Interviewer: What is the target, and where does the binder sit?

Designer: It is a cyclic nucleotide-binding domain-containing protein from Cytophagales. The binder, a nanobody, is modelled against helices, strands and loops in its C-terminal half. All structures and binding outcomes here are computed predictions, not measurements.

Interviewer: The target sequence is: MDLKKYILEEVKPQHSNAVLGVRRFQKGEYIYMPPTKPNEVFQMVSGVVKIGSYTIDGDEVCYDFLFRQEVFGNLSYLNGQFFEFAKAVTDCELTTYDLSFYKKIIVHDHLVSEWFNRMVVSRWCKVETKLFKICTLSPMDRILSLFQEMDQKIEDSNGKFIHLPSLMTDLEISQLTGLTRQTVAKLLKSYQRVYGMPLFKTKKIKSLNNQSLQK

The starting nanobody is: QVQLVESGGSLVQPGGSLRLSCAASGRTFKVFEMGWFRQAPGKEREFVAAIGWRSGVANYADSAKGRFTLSRDNTKNTVYLQMNSLKPDDTAVYYCAALVLYSGPKPIPYYLYWGQGTQVTVSS

A model of the two together, with the target as the first chain:
């Protein structure tokens, strides 16, 4: 479902400019961060956004990279606390939905409700899949699985094409795979020596007859 | 098991061109990444170029940039390495490599497969 199109063409709210908007963010800008409680839900149009939270020491922890029509924000269902940040990783364009309006249509419009429930289940399964990989895959296979997921080309809000693996730091890779930053750095260096980085972006790869580095 | 079959290696003159191909075949697998490595006599195997299967984005070693072009045919599980402006330093056995996963009911580790190699010789 294209939610913005559906709202404009089928829901036809009396004041569409009051419930829908467009916002642009430059690379490095925060869409929101604690303690701010945004009064909007956001949807990706172009570019990449990082969502995460903070350690007790105030260090950022990456939870995910969002792109291509993915929706994020605080629906205020959990009593009180919203510790998520959202940060533009590229120049971004977002559709914004008024929070009160969004919360109404996900309950009262049967088609939007079905779409929302599918999205929630998809996000739930994504988290379970991440946990499953941490429990069952070798450290290197977790990294390879992440790079396979990220092996995509997207457009930022200025029309620039970006290969998603180029956006990740070793720290973010470590957080997305449940590894230490030191382990990620070691494994990527070993991989660059034998295979390719980000699997394919490498300046120095020395290869030996070793089919089984992953095992 | 996945088999990689390279073809197209031959003798060419300096400044010449050559096109290598590599086809992956086997049971129930998906390609994640394919590419080329090379090994000259007495040297270690070195990366040449690789392509991400989903994105189609290719990456090249510095020695290959501007001279070599990697492309893929998704329907045939095949990569092509177009090599232009060949130099004597490009003389090597060229190995196809594929990082694959098998389809199945459970999480499947990634496997790296190598071809047997194809000889490229650049000499006057």
């Amino acid at each position: 479902m294209d939610l913005k199109k559906y709202i404009l063409e089928e829901v036809k709210p009396q004041h569409s400019n009051a419930v829908l908007g467009v916002r642009r963010f430059q690379k490095g800008e925060y869409i929101y961060m604690p303690p701010t409680k945004p009064n909007e839900v956001f949807q990706m149009v172009s570019g990449v956004v990082k969502i995460g939270s903070y350690t007790i020491d105030g260090d950022e922890v990456c939870y995910d990279f969002l792109f291509r029509q993915e929706v994020f924000g605080n629906l205020s269902y959990l009593n009180g606390q919203f510790f998520e940040f959202a940060k533009a990783v590229t120049d971004c364009e977002l559709t914004t939905y008024d929070l009160s309006f969004y919360k109404k249509i996900i309950v009262h419009d049967h088609l939007v409700s079905e779409w929302f429930n599918r999205m929630v289940v998809s996000r739930w399964c994504k988290v379970e899949t991440k946990l499953f990989k941490i429990c069952t895959l070798s450290p290197m296979d977790r990294i390879l699985s992440l790079f396979q997921e990220m092996d995509q080309k997207i457009e930022d809000s200025n029309g620039k094409f970006i290969h998603l693996p180029s956006l990740m730091t070793d720290l973010e890779i470590s957080q997305l795979t449940g590894l230490t930053r030191q382990t990620v750095a070691k494994l990527l260096k070993s991989y660059q020596r034998v295979y390719g980085m980000p699997l394919f972006k490498t300046k120095k790869i020395k290869s030996l007859n070793n089919q089984s580095l992953q095992k | 098991q996945v088999q990689l079959v390279e073809s197209g290696g031959s003798l060419v003159q300096p400044g010449g061109s050559l096109r290598l191909s590599c086809a992956a075949s086997g049971r129930t697998f998906k390609v994640f990444e394919m590419g080329w490595f090379r090994q000259a006599p007495g040297k270690e195997r070195e990366f040449v170029a690789a392509i991400g299967w989903r994105s189609g984005v290719a990456n090249y070693a510095d020695s290959a940039k501007g001279r070599f072009t990697l492309s893929r045919d998704n329907t045939k599980n095949t990569v092509y390495l177009q090599m232009n402006s060949l130099k004597p330093d490009d003389t090597a056995v060229y190995y196809c490599a594929a990082l694959v996963l098998y389809s199945g009911p459970k999480p499947i580790p990634y496997y790296l497969y190598w071809g047997q190699g194809t000889q490229v010789t650049v000499s006057s």

Numbering is sequential along each chain, with no antibody scheme, and mutations always refer to the binder. What happens with Gly52Lys, Ser55Lys, Tyr110Asn and Leu112Ser?

Designer: Predicted affinity decreases sharply, so the start remains the incumbent, our best design so far. Originally, binder Ser55 in CDR2 hydrogen-bonds to target Asp151, and binder Tyr110 in CDR3 lies along a target helix. The mutant cannot be placed reliably, so no single mutation can be blamed.

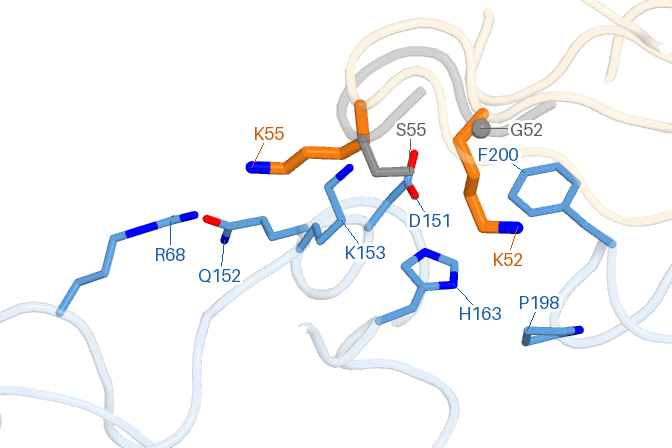
Ser55Lys and Gly52Lys are overlaid on the incumbent's pose near target Asp151 and Phe200, with old side chains gray, new ones orange and target residues blue. These views use one predicted model apiece and draw its polar contacts as dashes; the discussion ignores those that don't recur across predictions.

Interviewer: What about Leu99Ile with Leu112Asp?

Designer: There is a large decrease in predicted affinity, and neither is kept. The two CDR3 leucines rest against target Leu144 and Tyr195, respectively. Without a dependable pose for the mutant, contacts cannot explain the loss.

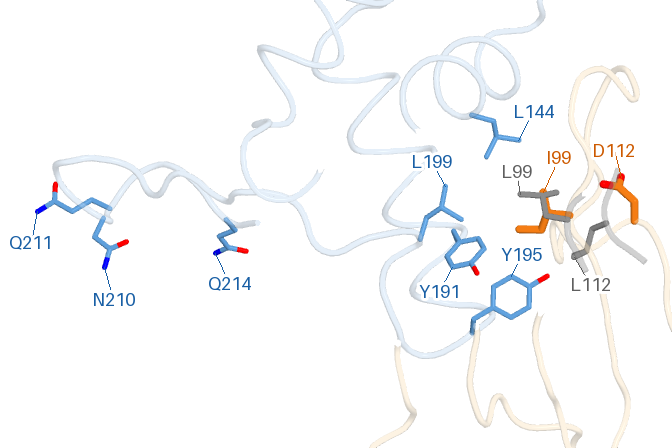
Leu99Ile and Leu112Asp appear with target Leu144 and Tyr195.

Interviewer: And Gly52Tyr with Leu99Ile?

Designer: Predicted affinity increases greatly, making this the incumbent. Binder Gly52 hardly reaches the target, whereas tyrosine meets target His163, Leu199 and Phe200 and hydrogen-bonds to the backbone from Pro198 to Phe200. The pose shifts, and binder position 99 trades target Leu144 for Tyr191, Tyr195 and Met197. The new ring plausibly fills empty space, though neither mutation is tested alone.

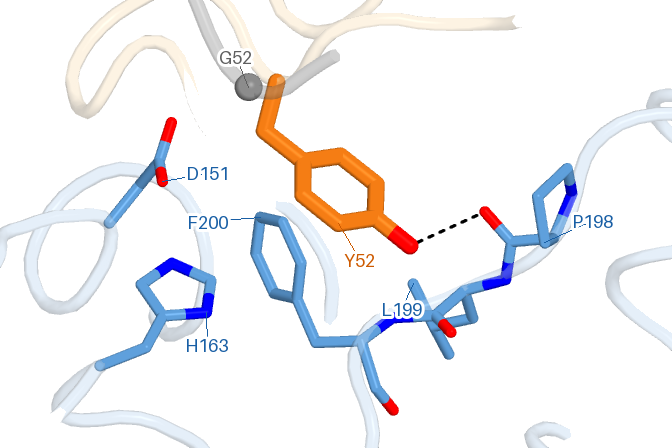
Gly52Tyr is shown with target His163, Pro198, Leu199 and Phe200.

Interviewer: How do Ser55Phe, Pro107Leu and Ile108Pro fare?

Designer: They decrease predicted affinity steeply, and the incumbent stays. Binder Ser55 bonds to target Asp151, and binder Pro107 leans on target Phe132, Thr136 and Leu137. No convincing complex emerges afterwards. Losing the hydroxyl or reshaping CDR3 by moving a proline could be responsible.

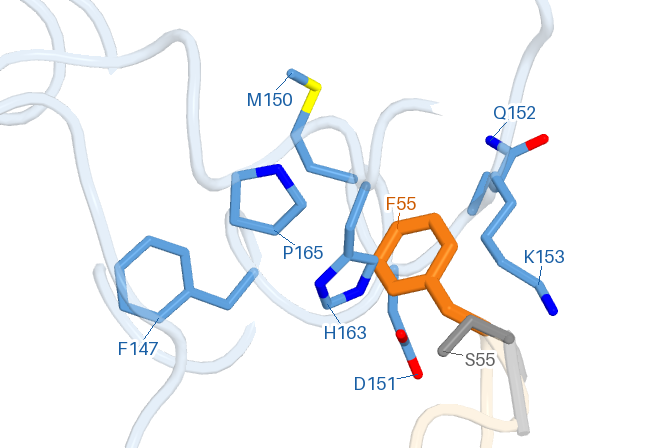
Ser55Phe is overlaid on the incumbent's pose beside target Asp151 and Gln152.

Interviewer: What do Lys106Gly, Tyr111Ser and Leu112Asp do?

Designer: Predicted affinity increases, and all three are carried forward. Binder Asp112 keeps leucine's contact with target Tyr195 and adds a hydrogen bond, while the other two positions make little or no contact. The binder's framework residues Phe37 and Phe47 gain target Tyr195 and Gly196, respectively. Ile99 and Asp112 fare badly together in the starting nanobody, so their value apparently depends on the surrounding sequence.

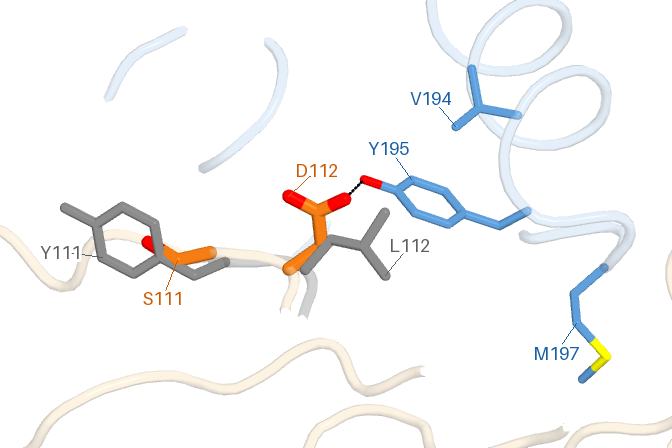
Leu112Asp and Tyr111Ser appear with target Val194, Tyr195 and Met197.

Interviewer: Suppose the mutations are Ala50Phe, Ile51Val, Ser55Asp and Val57Phe?

Designer: Predicted affinity decreases heavily, so they are dropped. Binder Ala50 sits against target Met197, and binder Val57 against target Lys153 and His163. The mutant's placement is uncertain, but large rings may crowd these spots, and the new aspartate may repel target Asp151.

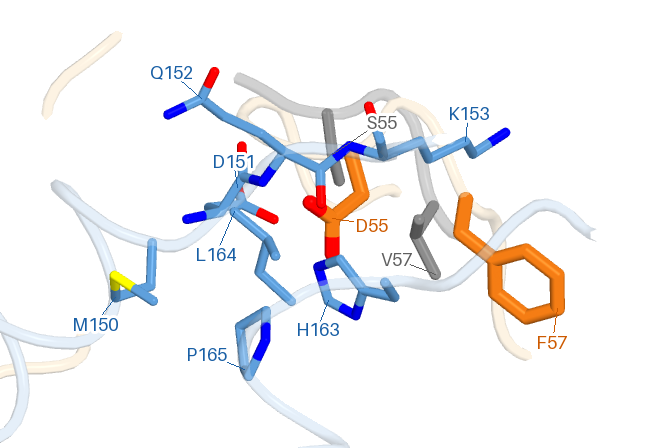
Ser55Asp and Val57Phe are overlaid on the incumbent's pose near target Asp151, Lys153 and His163.

Interviewer: What about Lys30Asp, Glu33Ser, Arg54Asn and Pro109Arg?

Designer: An increase in predicted affinity makes this the incumbent. The mutated residues' contacts don't explain it: binder position 33 loses a hydrogen bond to target Tyr191, and position 54 loses one to target Glu149. However, the pose shifts. Binder Ser55 and Tyr110 gain hydrogen bonds to target His163 and Gln148, respectively, and binder Ile108 reaches target Leu137, so the benefit may be indirect.

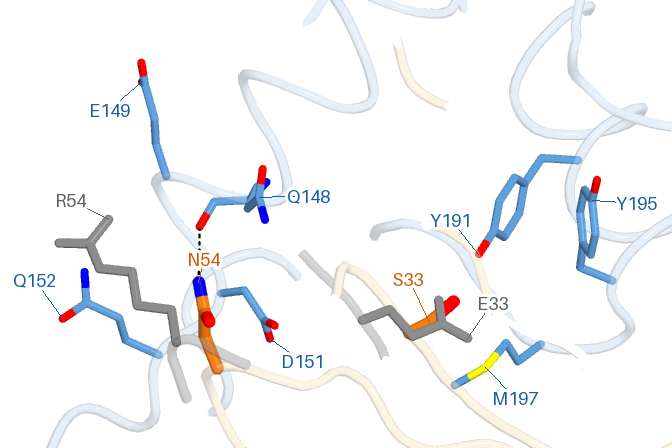
Arg54Asn and Glu33Ser are shown with target Gln148, Glu149, Asp151 and Tyr191.

Interviewer: And Tyr52Phe, Ile99Trp and Asp112Glu?

Designer: Predicted affinity decreases greatly, and the incumbent holds. Binder Phe52 keeps the ring contacts but loses the hydrogen bonds to target Tyr191 and the Pro198 backbone. The tryptophan retains target Tyr195 but loses Tyr191 and Leu213, while glutamate preserves aspartate's contacts. That suggests the missing hydroxyl or the added bulk is costly.

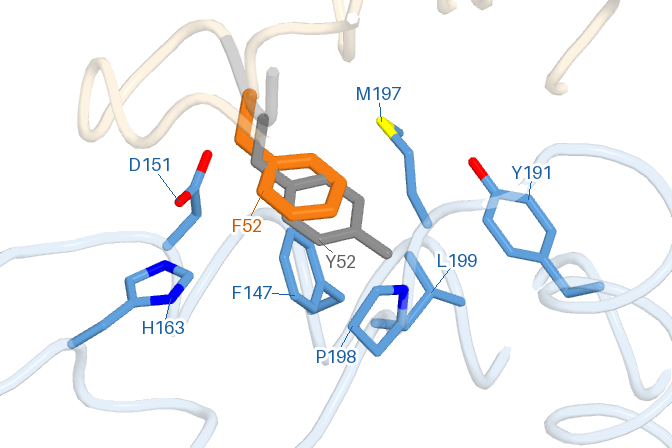
Tyr52Phe appears with target Phe147, Tyr191 and Pro198.

Interviewer: What follows from Ser55Thr, Tyr110Trp and Ser111Leu?

Designer: A large decrease in predicted affinity rules them out. Binder Thr55 still bonds to target Asp151, but loses serine's backbone pairing with it and the bond to target His163. Binder Trp110 loses the hydrogen bonds to target Asp141 and Gln148. Even similar side chains seem able to upset this polar geometry.

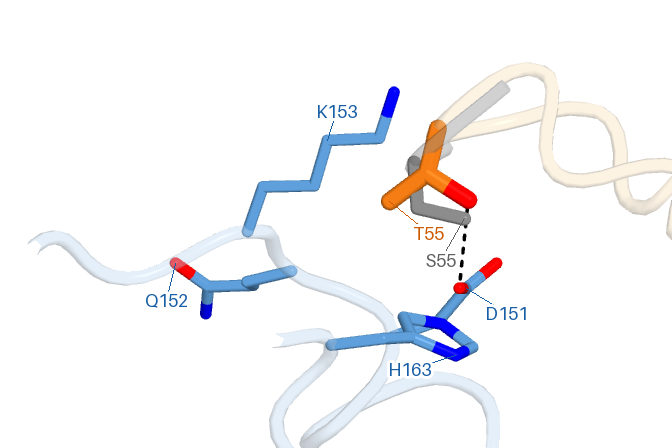
Ser55Thr is shown with target Asp151, Gln152, Lys153 and His163.

Interviewer: How about Val57Phe, Ile108Val and Arg109Ile?

Designer: Predicted affinity decreases, leaving the incumbent in place. Binder Phe57 keeps target His163 but loses Lys153, and the shorter binder Val108 only grazes target Leu137. Binder position 109 stays peripheral, so poorer packing at the other two is a plausible cause.

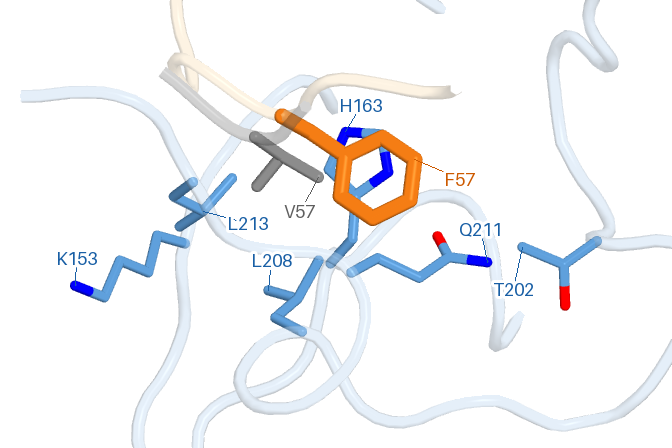
Val57Phe appears with target Lys153 and His163.

Interviewer: What happens with Tyr52Ile and Tyr110Arg?

Designer: The pair decreases predicted affinity sharply and is discarded. Both tyrosines combine broad contact with hydrogen bonding, one around target Met197, the other along the target helix from Asp141 to Gln148. The mutant has no trustworthy pose, perhaps because neither replacement offers a flat ring with a polar tip.

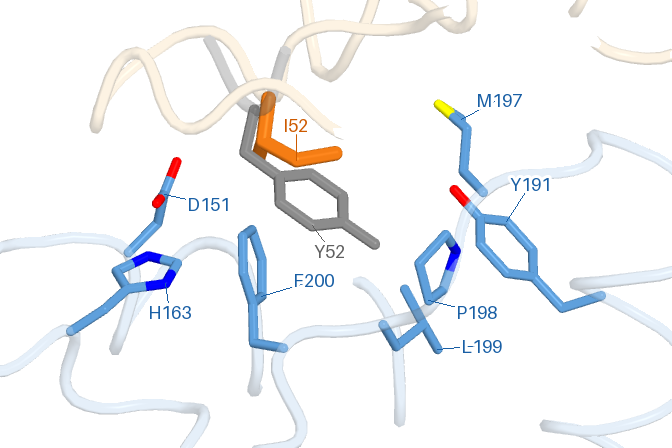
Tyr52Ile is shown with target Tyr191, Met197 and Leu199.

Interviewer: And Ser55Phe, Leu101Asn and Asp112Met?

Designer: Predicted affinity decreases by a wide margin, so nothing is adopted. Binder Phe55 spreads over more of the target but retains only a backbone hydrogen bond to target Asp151. Binder Met112 touches target Tyr195 without aspartate's hydrogen bond. The pose shifts, and a new bond from binder Asn101 to target Gln148 apparently cannot compensate.

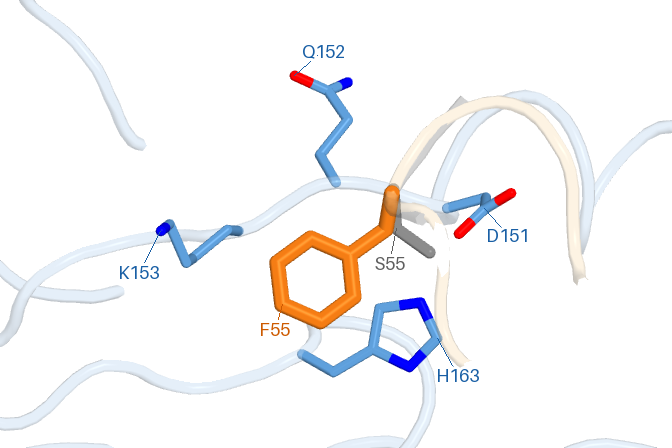
Ser55Phe appears with target Asp151, Gln152, Lys153 and His163.

Interviewer: What do Phe32Lys, Ile108Leu, Arg109Tyr and Tyr110His give?

Designer: They give a steep decrease in predicted affinity, and the incumbent stands. Binder Phe32 in CDR1 nestles among target Leu144, Phe147, Gln148 and Leu199. A charge in that largely hydrophobic patch could be costly, as could losing binder Tyr110, but the mutant's contacts are too uncertain to tell.

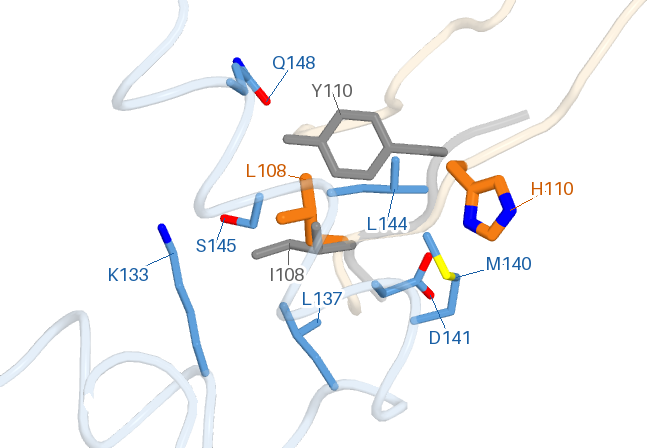
Tyr110His and Ile108Leu are shown with target Leu137, Asp141 and Gln148.

Interviewer: How does a design with Ala50Ile, Tyr52Asp, Tyr110Phe and Asp112Thr compare?

Designer: Its predicted affinity decreases greatly, and it is set aside. The replaced tyrosines and aspartate supply hydrogen bonds to target Tyr191, Gln148 and Tyr195. Disturbing them together may be why no clear binding arrangement appears.

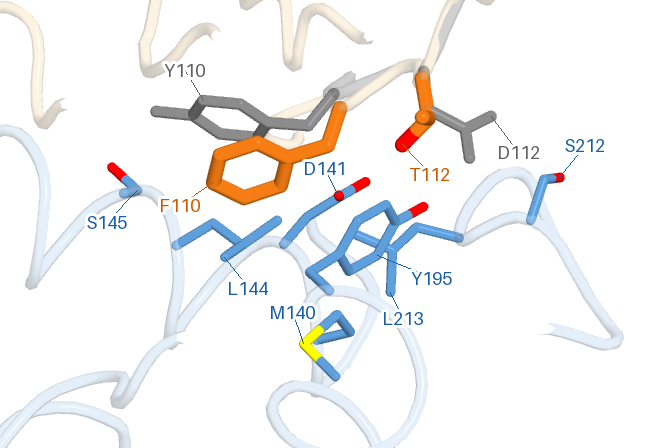
Tyr110Phe and Asp112Thr are overlaid on the incumbent's pose near target Asp141, Leu144 and Tyr195.

Interviewer: What about Ile51Pro, Asn59His and Ile108Leu?

Designer: Predicted affinity decreases heavily, and the incumbent remains. Binder His59 adds target Pro198 to its Met197 contact, but the pose shifts, binder Leu108 leaves target Leu137, and binder Tyr110 no longer lies against target Gln148. Proline might also strain the CDR2 backbone.

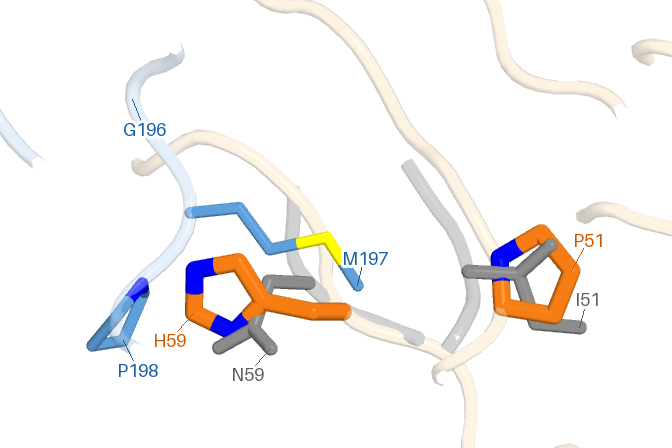
Asn59His and Ile51Pro appear with target Gly196, Met197 and Pro198.

Interviewer: Which design is best overall?

Designer: It carries Lys30Asp, Glu33Ser, Gly52Tyr, Arg54Asn, Leu99Ile, Lys106Gly, Pro109Arg, Tyr111Ser and Leu112Asp, with a large increase in predicted affinity over the start. Its sequence is: QVQLVESGGSLVQPGGSLRLSCAASGRTFDVFSMGWFRQAPGKEREFVAAIYWNSGVANYADSAKGRFTLSRDNTKNTVYLQMNSLKPDDTAVYYCAAIVLYSGPGPIRYSDYWGQGTQVTVSS

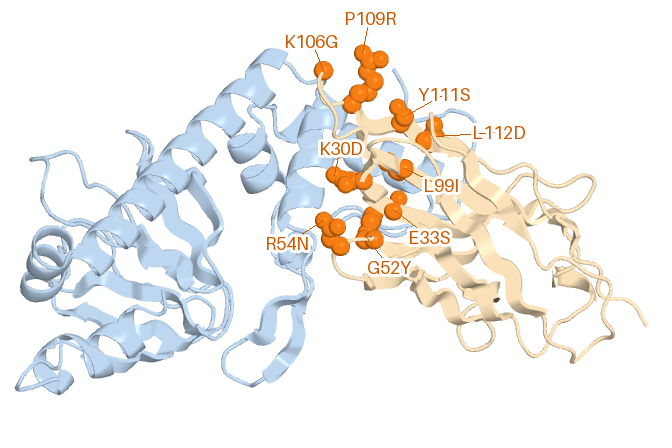
The whole final complex shows the target in pale blue, the binder in pale orange and side chains that differ from the start as orange spheres.

Interviewer: What does this target want from a binder?

Designer: Because mutations come in groups, individual preferences are inferences. The predictions favor tyrosines at binder positions 52 and 110, each pairing ring contact with hydrogen bonds. The first sits among target Phe147, Tyr191, Met197 and Leu199, and the second follows the helix bearing target Gln148. They also favor a small serine at binder position 55, bonding to target Asp151 and His163.

Around these, the favored binder has aromatic Phe32 on the hydrophobic patch and modest nonpolar side chains at Ala50, Val57, Ile99 and Ile108. In this setting, binder Asp112 suits target Tyr195, with framework phenylalanines supporting the same region. The predictions argue against enlarging binder positions 50, 55, 57 or 99, putting charge at 32, 52, 55 or 110, and trading well-placed hydrogen bonds for bulk.